# Fitting a nanobody to a strand and helix of a DUF1902 protein

An exposed β-strand offers backbone groups that need hydrogen-bond partners, while a neighbouring helix can mix water-avoiding patches with charged side chains. The site on this target, a DUF1902 domain-containing protein from Bosea sp., combined the two. The chemical problem was to cover its hydrophobic surface while satisfying the polar groups nearby. All structures and outcomes here were computed rather than measured, so each binding effect is a prediction.

Target sequence: MDSKLALRVFVSHDAANSVWFVVESDIPGLNVEAPSLDALVEAVTDLAPDLIGDNMRDRDRASSEIAISIRHQLTVKPLQAA

Starting nanobody: QVQLQESGGGLVQAGGSLRLSCAVSGIILGSSKFYWYRQAPGKQRELVAIIFTDGAKIYADSAKGRFTISRDNTKNTVYLQMDNLKPEDTAVYYCNARNEVDSYWGQGTQVTVSS

Modelled complex:
Amino acid sequence: MDSKLALRVFVSHDAANSVWFVVESDIPGLNVEAPSLDALVEAVTDLAPDLIGDNMRDRDRASSEIAISIRHQLTVKPLQAA
Amino acid sequence: QVQLQESGGGLVQAGGSLRLSCAVSGIILGSSKFYWYRQAPGKQRELVAIIFTDGAKIYADSAKGRFTISRDNTKNTVYLQMDNLKPEDTAVYYCNARNEVDSYWGQGTQVTVSS
């Protein structure tokens, strides 16, 4: 069931500069950077409705909620017996 | 009374840099988002950058990687550092402050980038 549109926003953390930023997004024009993940999420939430309405077809979905998935991928190495 | 005054514009060669300032007076400093817009002759005004009260920053595609918005709350001033300027950046640049109730605009500062 694909009854809900989910737009993906991929984020990354630059630890050396202490900044979170959008790497790639299904929402055109979403170039965000922030000092914390919470600040980034608030900025995305604030800006996304305007960008979706301006840059994407929205007439057929005017009454629908649009989900935004914020994704950050981490890479870890499994523990290995010495 | 809230006032916004832009400065720092001028004539610069392509590849050069300018730093715009938006001096703010009034009572809305820490509670407002600050925006830089620009308008070239014959074109609609377009967003360049936003800085949020919590320090988040948003850049238009045309500004990403070349422009940096910042704020100094002790000087009540918002900045736009513009590097690697191109003739296409020629425009009047406007500072805009918004809160939940009000929106305030500066008078604008001219930036002219020669090739």

Residues are numbered sequentially along each chain, without an antibody numbering scheme. Each design was made from the best one so far, called the parent.

At the start, binder K57 and Y59 in CDR2 paired their backbones with target strand residues E33 and N31, and framework residues D61 and K64 also hydrogen-bonded to N31. Binder F52, D54, A56 and I58 covered the helix and adjoining strand. From CDR1, binder K33 formed a salt bridge with target D46.

## 1. Positions 52 and 103

With F to Y at position 52 and S to E at position 103, the target was predicted to find the binder a tighter partner. Binder F52 had rested against target A43 and D46. Tyrosine kept both contacts and added a hydrogen bond to D46, as suits a hydroxyl beside a carboxylate. Position 103, in CDR3, made no lasting target contact before or after. The new bond was the likelier cause, although neither replacement was tested alone. Both were carried forward.

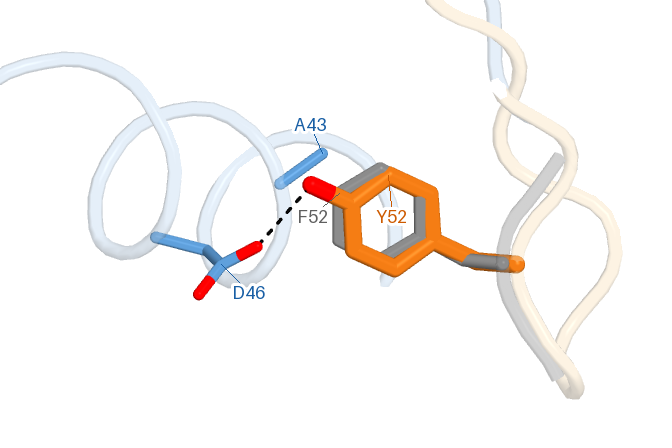
F to Y at position 52 beside target A43 and D46, with the old side chain gray, the new one orange and target residues blue. Throughout, dashed lines are the polar contacts of just the one model drawn; only those that persist from model to model count as bonds in the text.

## 2. Position 56

For A to F at position 56, predicted binding strength was far lower than for the parent. The binder's alanine methyl had sat against target A34 and A39, where strand and helix approach each other. With phenylalanine, no reliable binding arrangement emerged, perhaps because the gap could not hold a ring. The parent was kept.

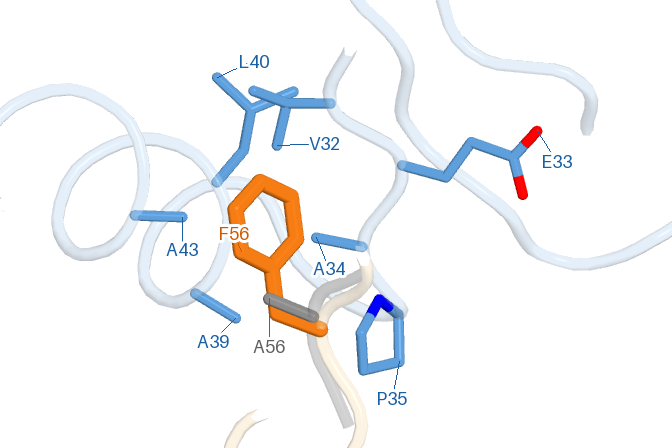
A to F at position 56, laid onto the parent's pose, near target A34, P35 and A39.

## 3. Positions 52, 56 and 59

Combining Y to L at position 52, A to G at position 56 and Y to G at position 59 made the binder far inferior to the parent in predicted binding. The complex could not be modelled convincingly. Leucine could not supply the hydrogen bond to target D46, and glycine removed the methyl facing target A34 and A39. Binder Y59 had bonded to target N31 through its backbone, which a flexible glycine might hold less steadily. The blame could not be divided, and all were dropped.

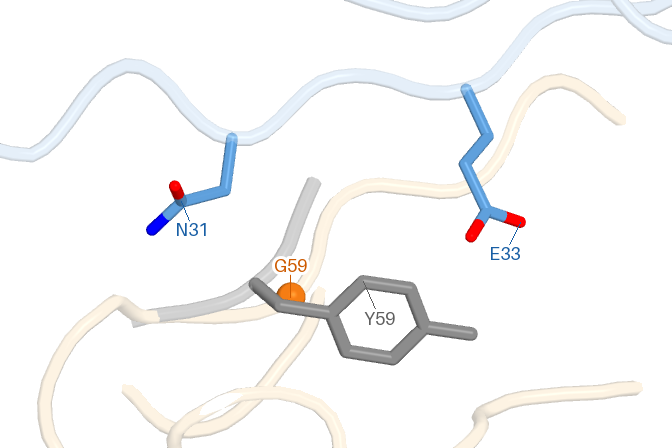
Y to G at position 59, laid onto the parent's pose, with target N31 and E33.

## 4. Position 56

The variant with A to L at position 56 had sharply decreased predicted affinity and no dependable placement on the target. Leucine is hydrophobic like alanine, but reaches much farther. Together with design 2, this suggested that space beside target A34 and A39 was too limited for a large side chain. Alanine stayed.

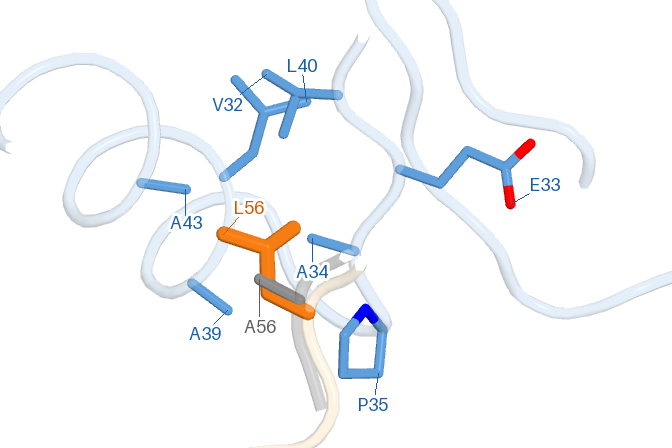
A to L at position 56, laid onto the parent's pose, near target A34, P35 and A39.

## 5. Position 57

With K to Y at position 57, the target was expected to find the binder a far looser partner. Binder K57 had made a backbone hydrogen bond with target E33, and the variant's binding geometry was uncertain. Tyrosine has the same backbone groups, so that contact did not explain the loss. Added bulk, or removal of a positive charge near an acidic residue, may have mattered. Lysine stayed.

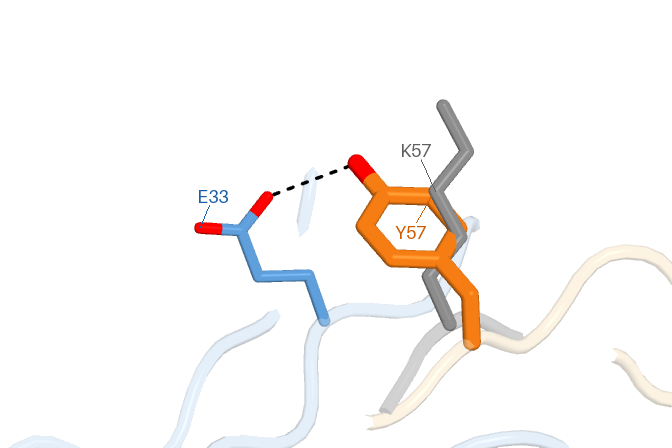
K to Y at position 57 beside target E33.

## 6. Position 58

For I to L at position 58, computed binding strength was higher than for the parent. Both side chains lay against target V32 and L47, a hydrophobic patch spanning strand and helix. Binder K57 also gained close contact with target E33. Leucine branches farther from the backbone than isoleucine, which may have let this segment settle more comfortably. This design became the parent.

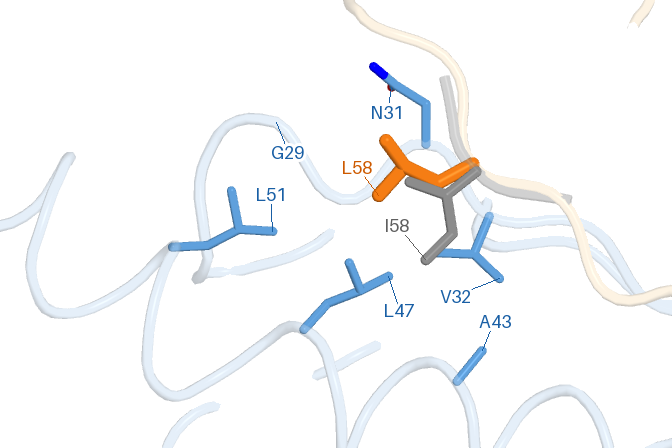
I to L at position 58 among target residues including V32, L47 and L51.

## 7. Positions 54 and 57

Pairing D to T at position 54 with K to W at position 57 left the binder far inferior to the parent in modelled binding. Binder D54 had touched target A39 while sitting near the like-charged E42, and threonine would have removed that repulsion. Binder K57 had bonded to and leaned against target E33. No trustworthy complex was obtained. Design 5 made the aromatic residue at 57 a suspect, though threonine could not be cleared. Neither was retained.

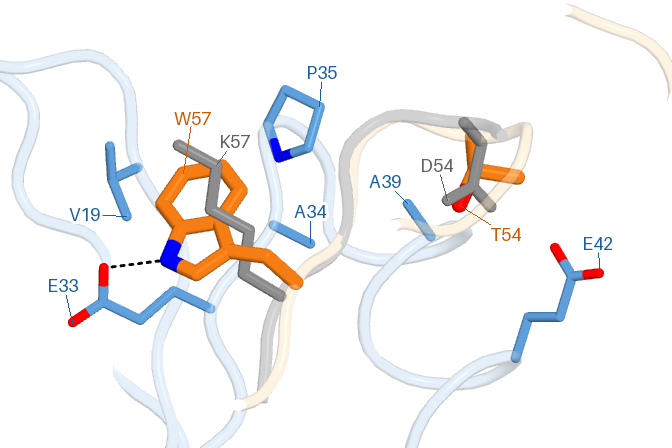
K to W at position 57 and D to T at position 54, with target E33, A39 and E42.

## 8. Positions 58 and 100

The variant with L to N at position 58 and E to G at position 100 roughly matched the parent's predicted affinity. Asparagine kept leucine's contacts with target V32 and L47, touched N31, and hydrogen-bonded to the backbone of G29, N31 and V32. Binder I50 gained contact with target L47 and binder D61 bonded to the target's G29 backbone, while binder K57 lost its close fit against E33. Position 100 had no stable contact either way. The new bonds may only have repaid the cost of removing an amide from water. The parent remained.

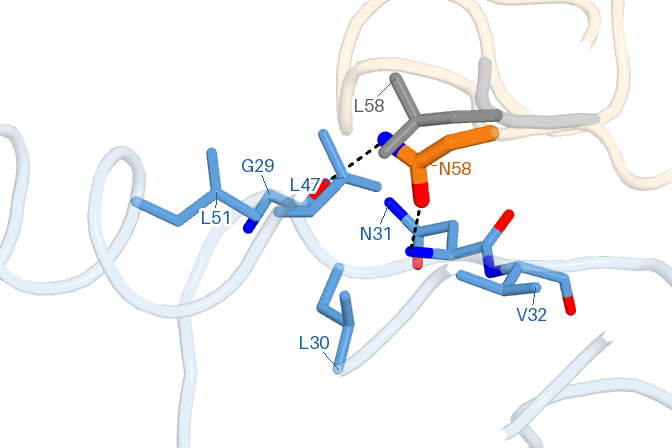
L to N at position 58 with target G29, N31, V32 and L47.

## 9. Positions 52, 54 and 58

With Y to W at position 52, D to Y at position 54 and L to F at position 58, the target was predicted to find the binder a tighter partner. Like the parent's tyrosine, W52 covered target A43, D46 and L47 and hydrogen-bonded to D46, presumably through its ring NH. Binder Y54 removed the negative charge near target E42, lay along A39, E42 and A43, and bonded to the A43 backbone. Binder F58 took over leucine's contacts with target V32 and L47.

Meanwhile, binder A56 lost contact with target A39, and binder K57 kept only its backbone bond to E33. Broader coverage and relief of repulsion plausibly outweighed these losses, but no single replacement could be credited. All three were carried forward.

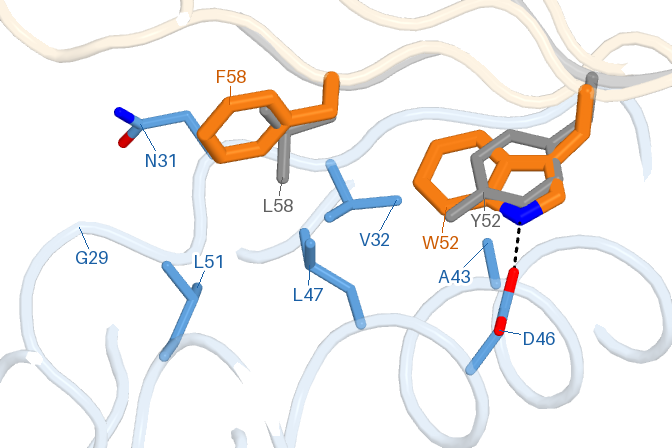
L to F at position 58 and Y to W at position 52, with target V32, A43, D46 and L47.

## 10. Positions 52, 56 and 58

For W to F at position 52, A to L at position 56 and F to W at position 58, predicted binding strength was far below the parent's, and the model did not settle on a credible complex. Phenylalanine lacked a donor for target D46, and tryptophan brought more bulk to target V32 and L47. Leucine at 56, facing target A34, had already been damaging alone, so little could be learned about the other two. None was kept.

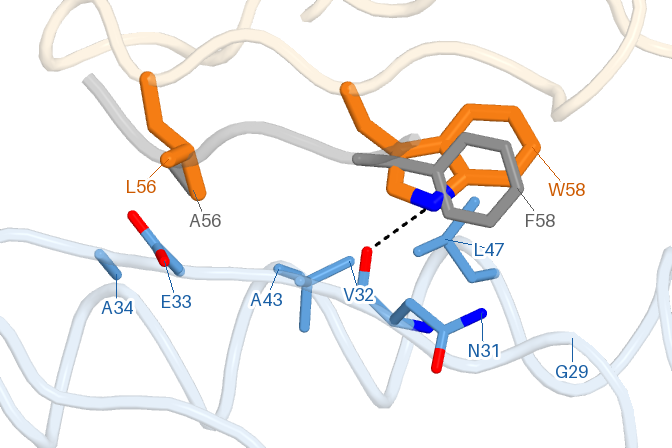
F to W at position 58 and A to L at position 56, with target V32, A34 and L47.

## 11. Positions 54 and 56

Together, Y to T at position 54 and A to D at position 56 made the binder far inferior to the parent in expected binding. Its position on the target became unclear. Threonine was probably too short to reproduce tyrosine's coverage of target A39, E42 and A43, while aspartate put a charge where a methyl had met target A34. Either could have hurt, and both were discarded.

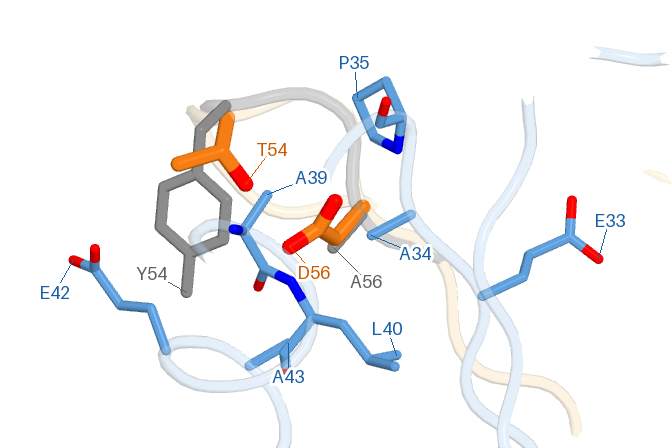
A to D at position 56 and Y to T at position 54, laid onto the parent's pose, with target A34, A39, E42 and A43.

## 12. Positions 33, 58 and 59

The variant with K to Y at position 33, F to Q at position 58 and Y to D at position 59 had greatly decreased predicted affinity, with no convincing bound structure. It gave up the charge that paired with target D46 and the ring over target V32 and L47. It also put an acid, generally a poor strand former, in the binder segment paired with target N31. These effects were inseparable, and the parent stood.

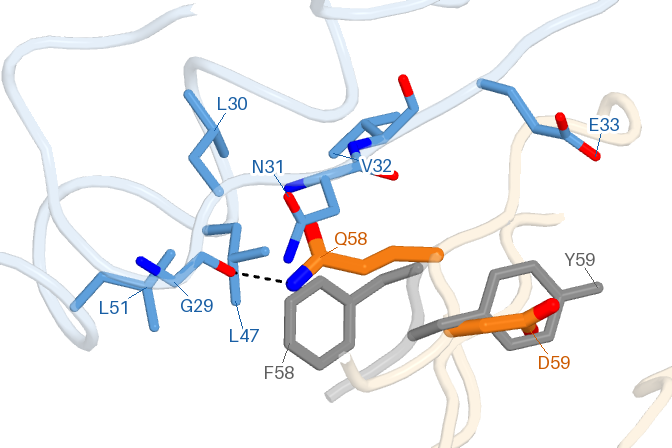
F to Q at position 58 and Y to D at position 59, with target N31, V32, E33 and L47.

## 13. Position 58

With F to Y at position 58, the target was expected to find the binder an essentially unchanged partner. Both rings rested on target V32 and L47. The added hydroxyl made no hydrogen bond to the target and appeared merely tolerated. Phenylalanine was retained.

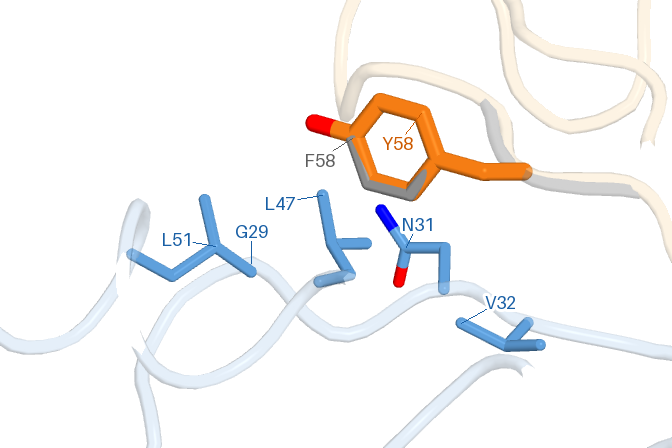
F to Y at position 58 near target V32 and L47.

## 14. Positions 50, 57 and 58

For I to T at position 50, K to S at position 57 and F to Y at position 58, computed binding strength was lower than for the parent. Binder I50 had grazed target L47, whereas threonine made no lasting contact. Serine preserved the backbone bond to target E33, Y58 still covered target V32 and L47, and binder Y59 gained contact with E33. Since Y58 alone had been about neutral, the cost probably came from position 50, position 57 or both. The design was set aside.

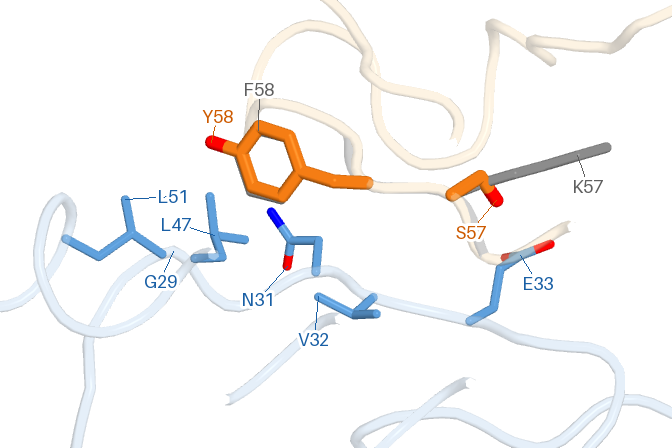
F to Y at position 58 and K to S at position 57, with target V32, E33 and L47.

## 15. Positions 52 and 56

Combining W to Y at position 52 with A to G at position 56 made the binder inferior to the parent in predicted binding. Tyrosine kept target A43 and the bond to D46, but traded contact with L47 for E42. Glycine only brushed target E33, A34, P35 and A39, where alanine had sat firmly on A34. Binder Y59 gained contact with target E33, but binder F58 lost V32. Thinner hydrophobic coverage was a plausible explanation, and neither replacement was kept.

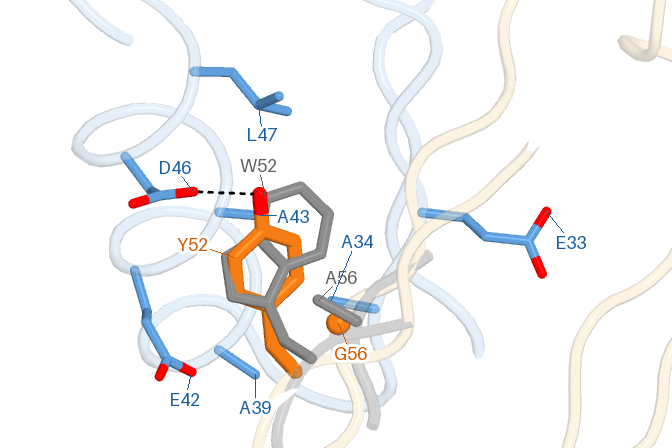
W to Y at position 52 and A to G at position 56, with target A34, E42, D46 and L47.

## 16. Positions 33, 50 and 55

The variant with K to N at position 33, I to T at position 50 and G to R at position 55 had decreased predicted affinity relative to the parent. Asparagine lost the salt bridge to target D46, and threonine lost the light contact with target L47. Arginine lay against target P35, which glycine had only skimmed, while binder F58 again lost target V32. The added contact apparently did not offset the losses, and the parent was kept.

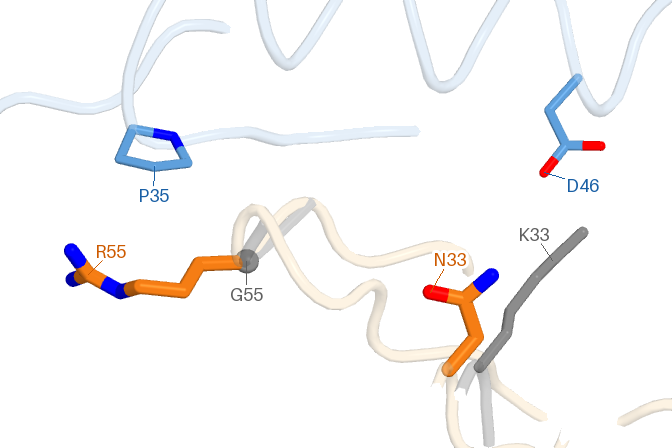
G to R at position 55 and K to N at position 33, with target P35 and D46.

## What the predictions favored

Design 9 was the best overall, with a confidently modelled interface and far better predicted binding than the start. It carried W52, Y54, F58 and E103, the last with no demonstrated role.

Final nanobody: QVQLQESGGGLVQAGGSLRLSCAVSGIILGSSKFYWYRQAPGKQRELVAIIWTYGAKFYADSAKGRFTISRDNTKNTVYLQMDNLKPEDTAVYYCNARNEVDEYWGQGTQVTVSS

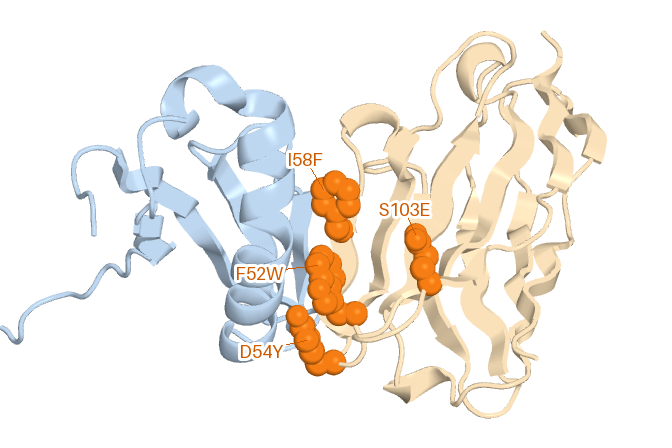
The whole final complex, with the target pale blue, the binder pale orange and side chains that differ from the start as orange spheres.

Along the target helix, the predictions favored binder aromatics that could also hydrogen-bond: tryptophan at 52 for D46, and tyrosine at 54 in place of an acid near E42. The best design also kept binder K33 opposite target D46 and binder I50 near target L47, though neither was tested alone. Over target V32 and L47, binder position 58 did well with phenylalanine or tyrosine. Leucine there beat isoleucine, and asparagine appeared able to substitute for leucine by bonding to the target backbone.

Along the target strand, the predictions favored preserving the backbone pairing of binder K57 and Y59 with E33 and N31, with binder D61 and K64 supporting N31. Binder position 56 did best as a small alanine against target A34, and designs with glycine or aspartate there fared worse, though always alongside other replacements. The clearest things to avoid were bulk at position 56 and an aromatic ring at position 57.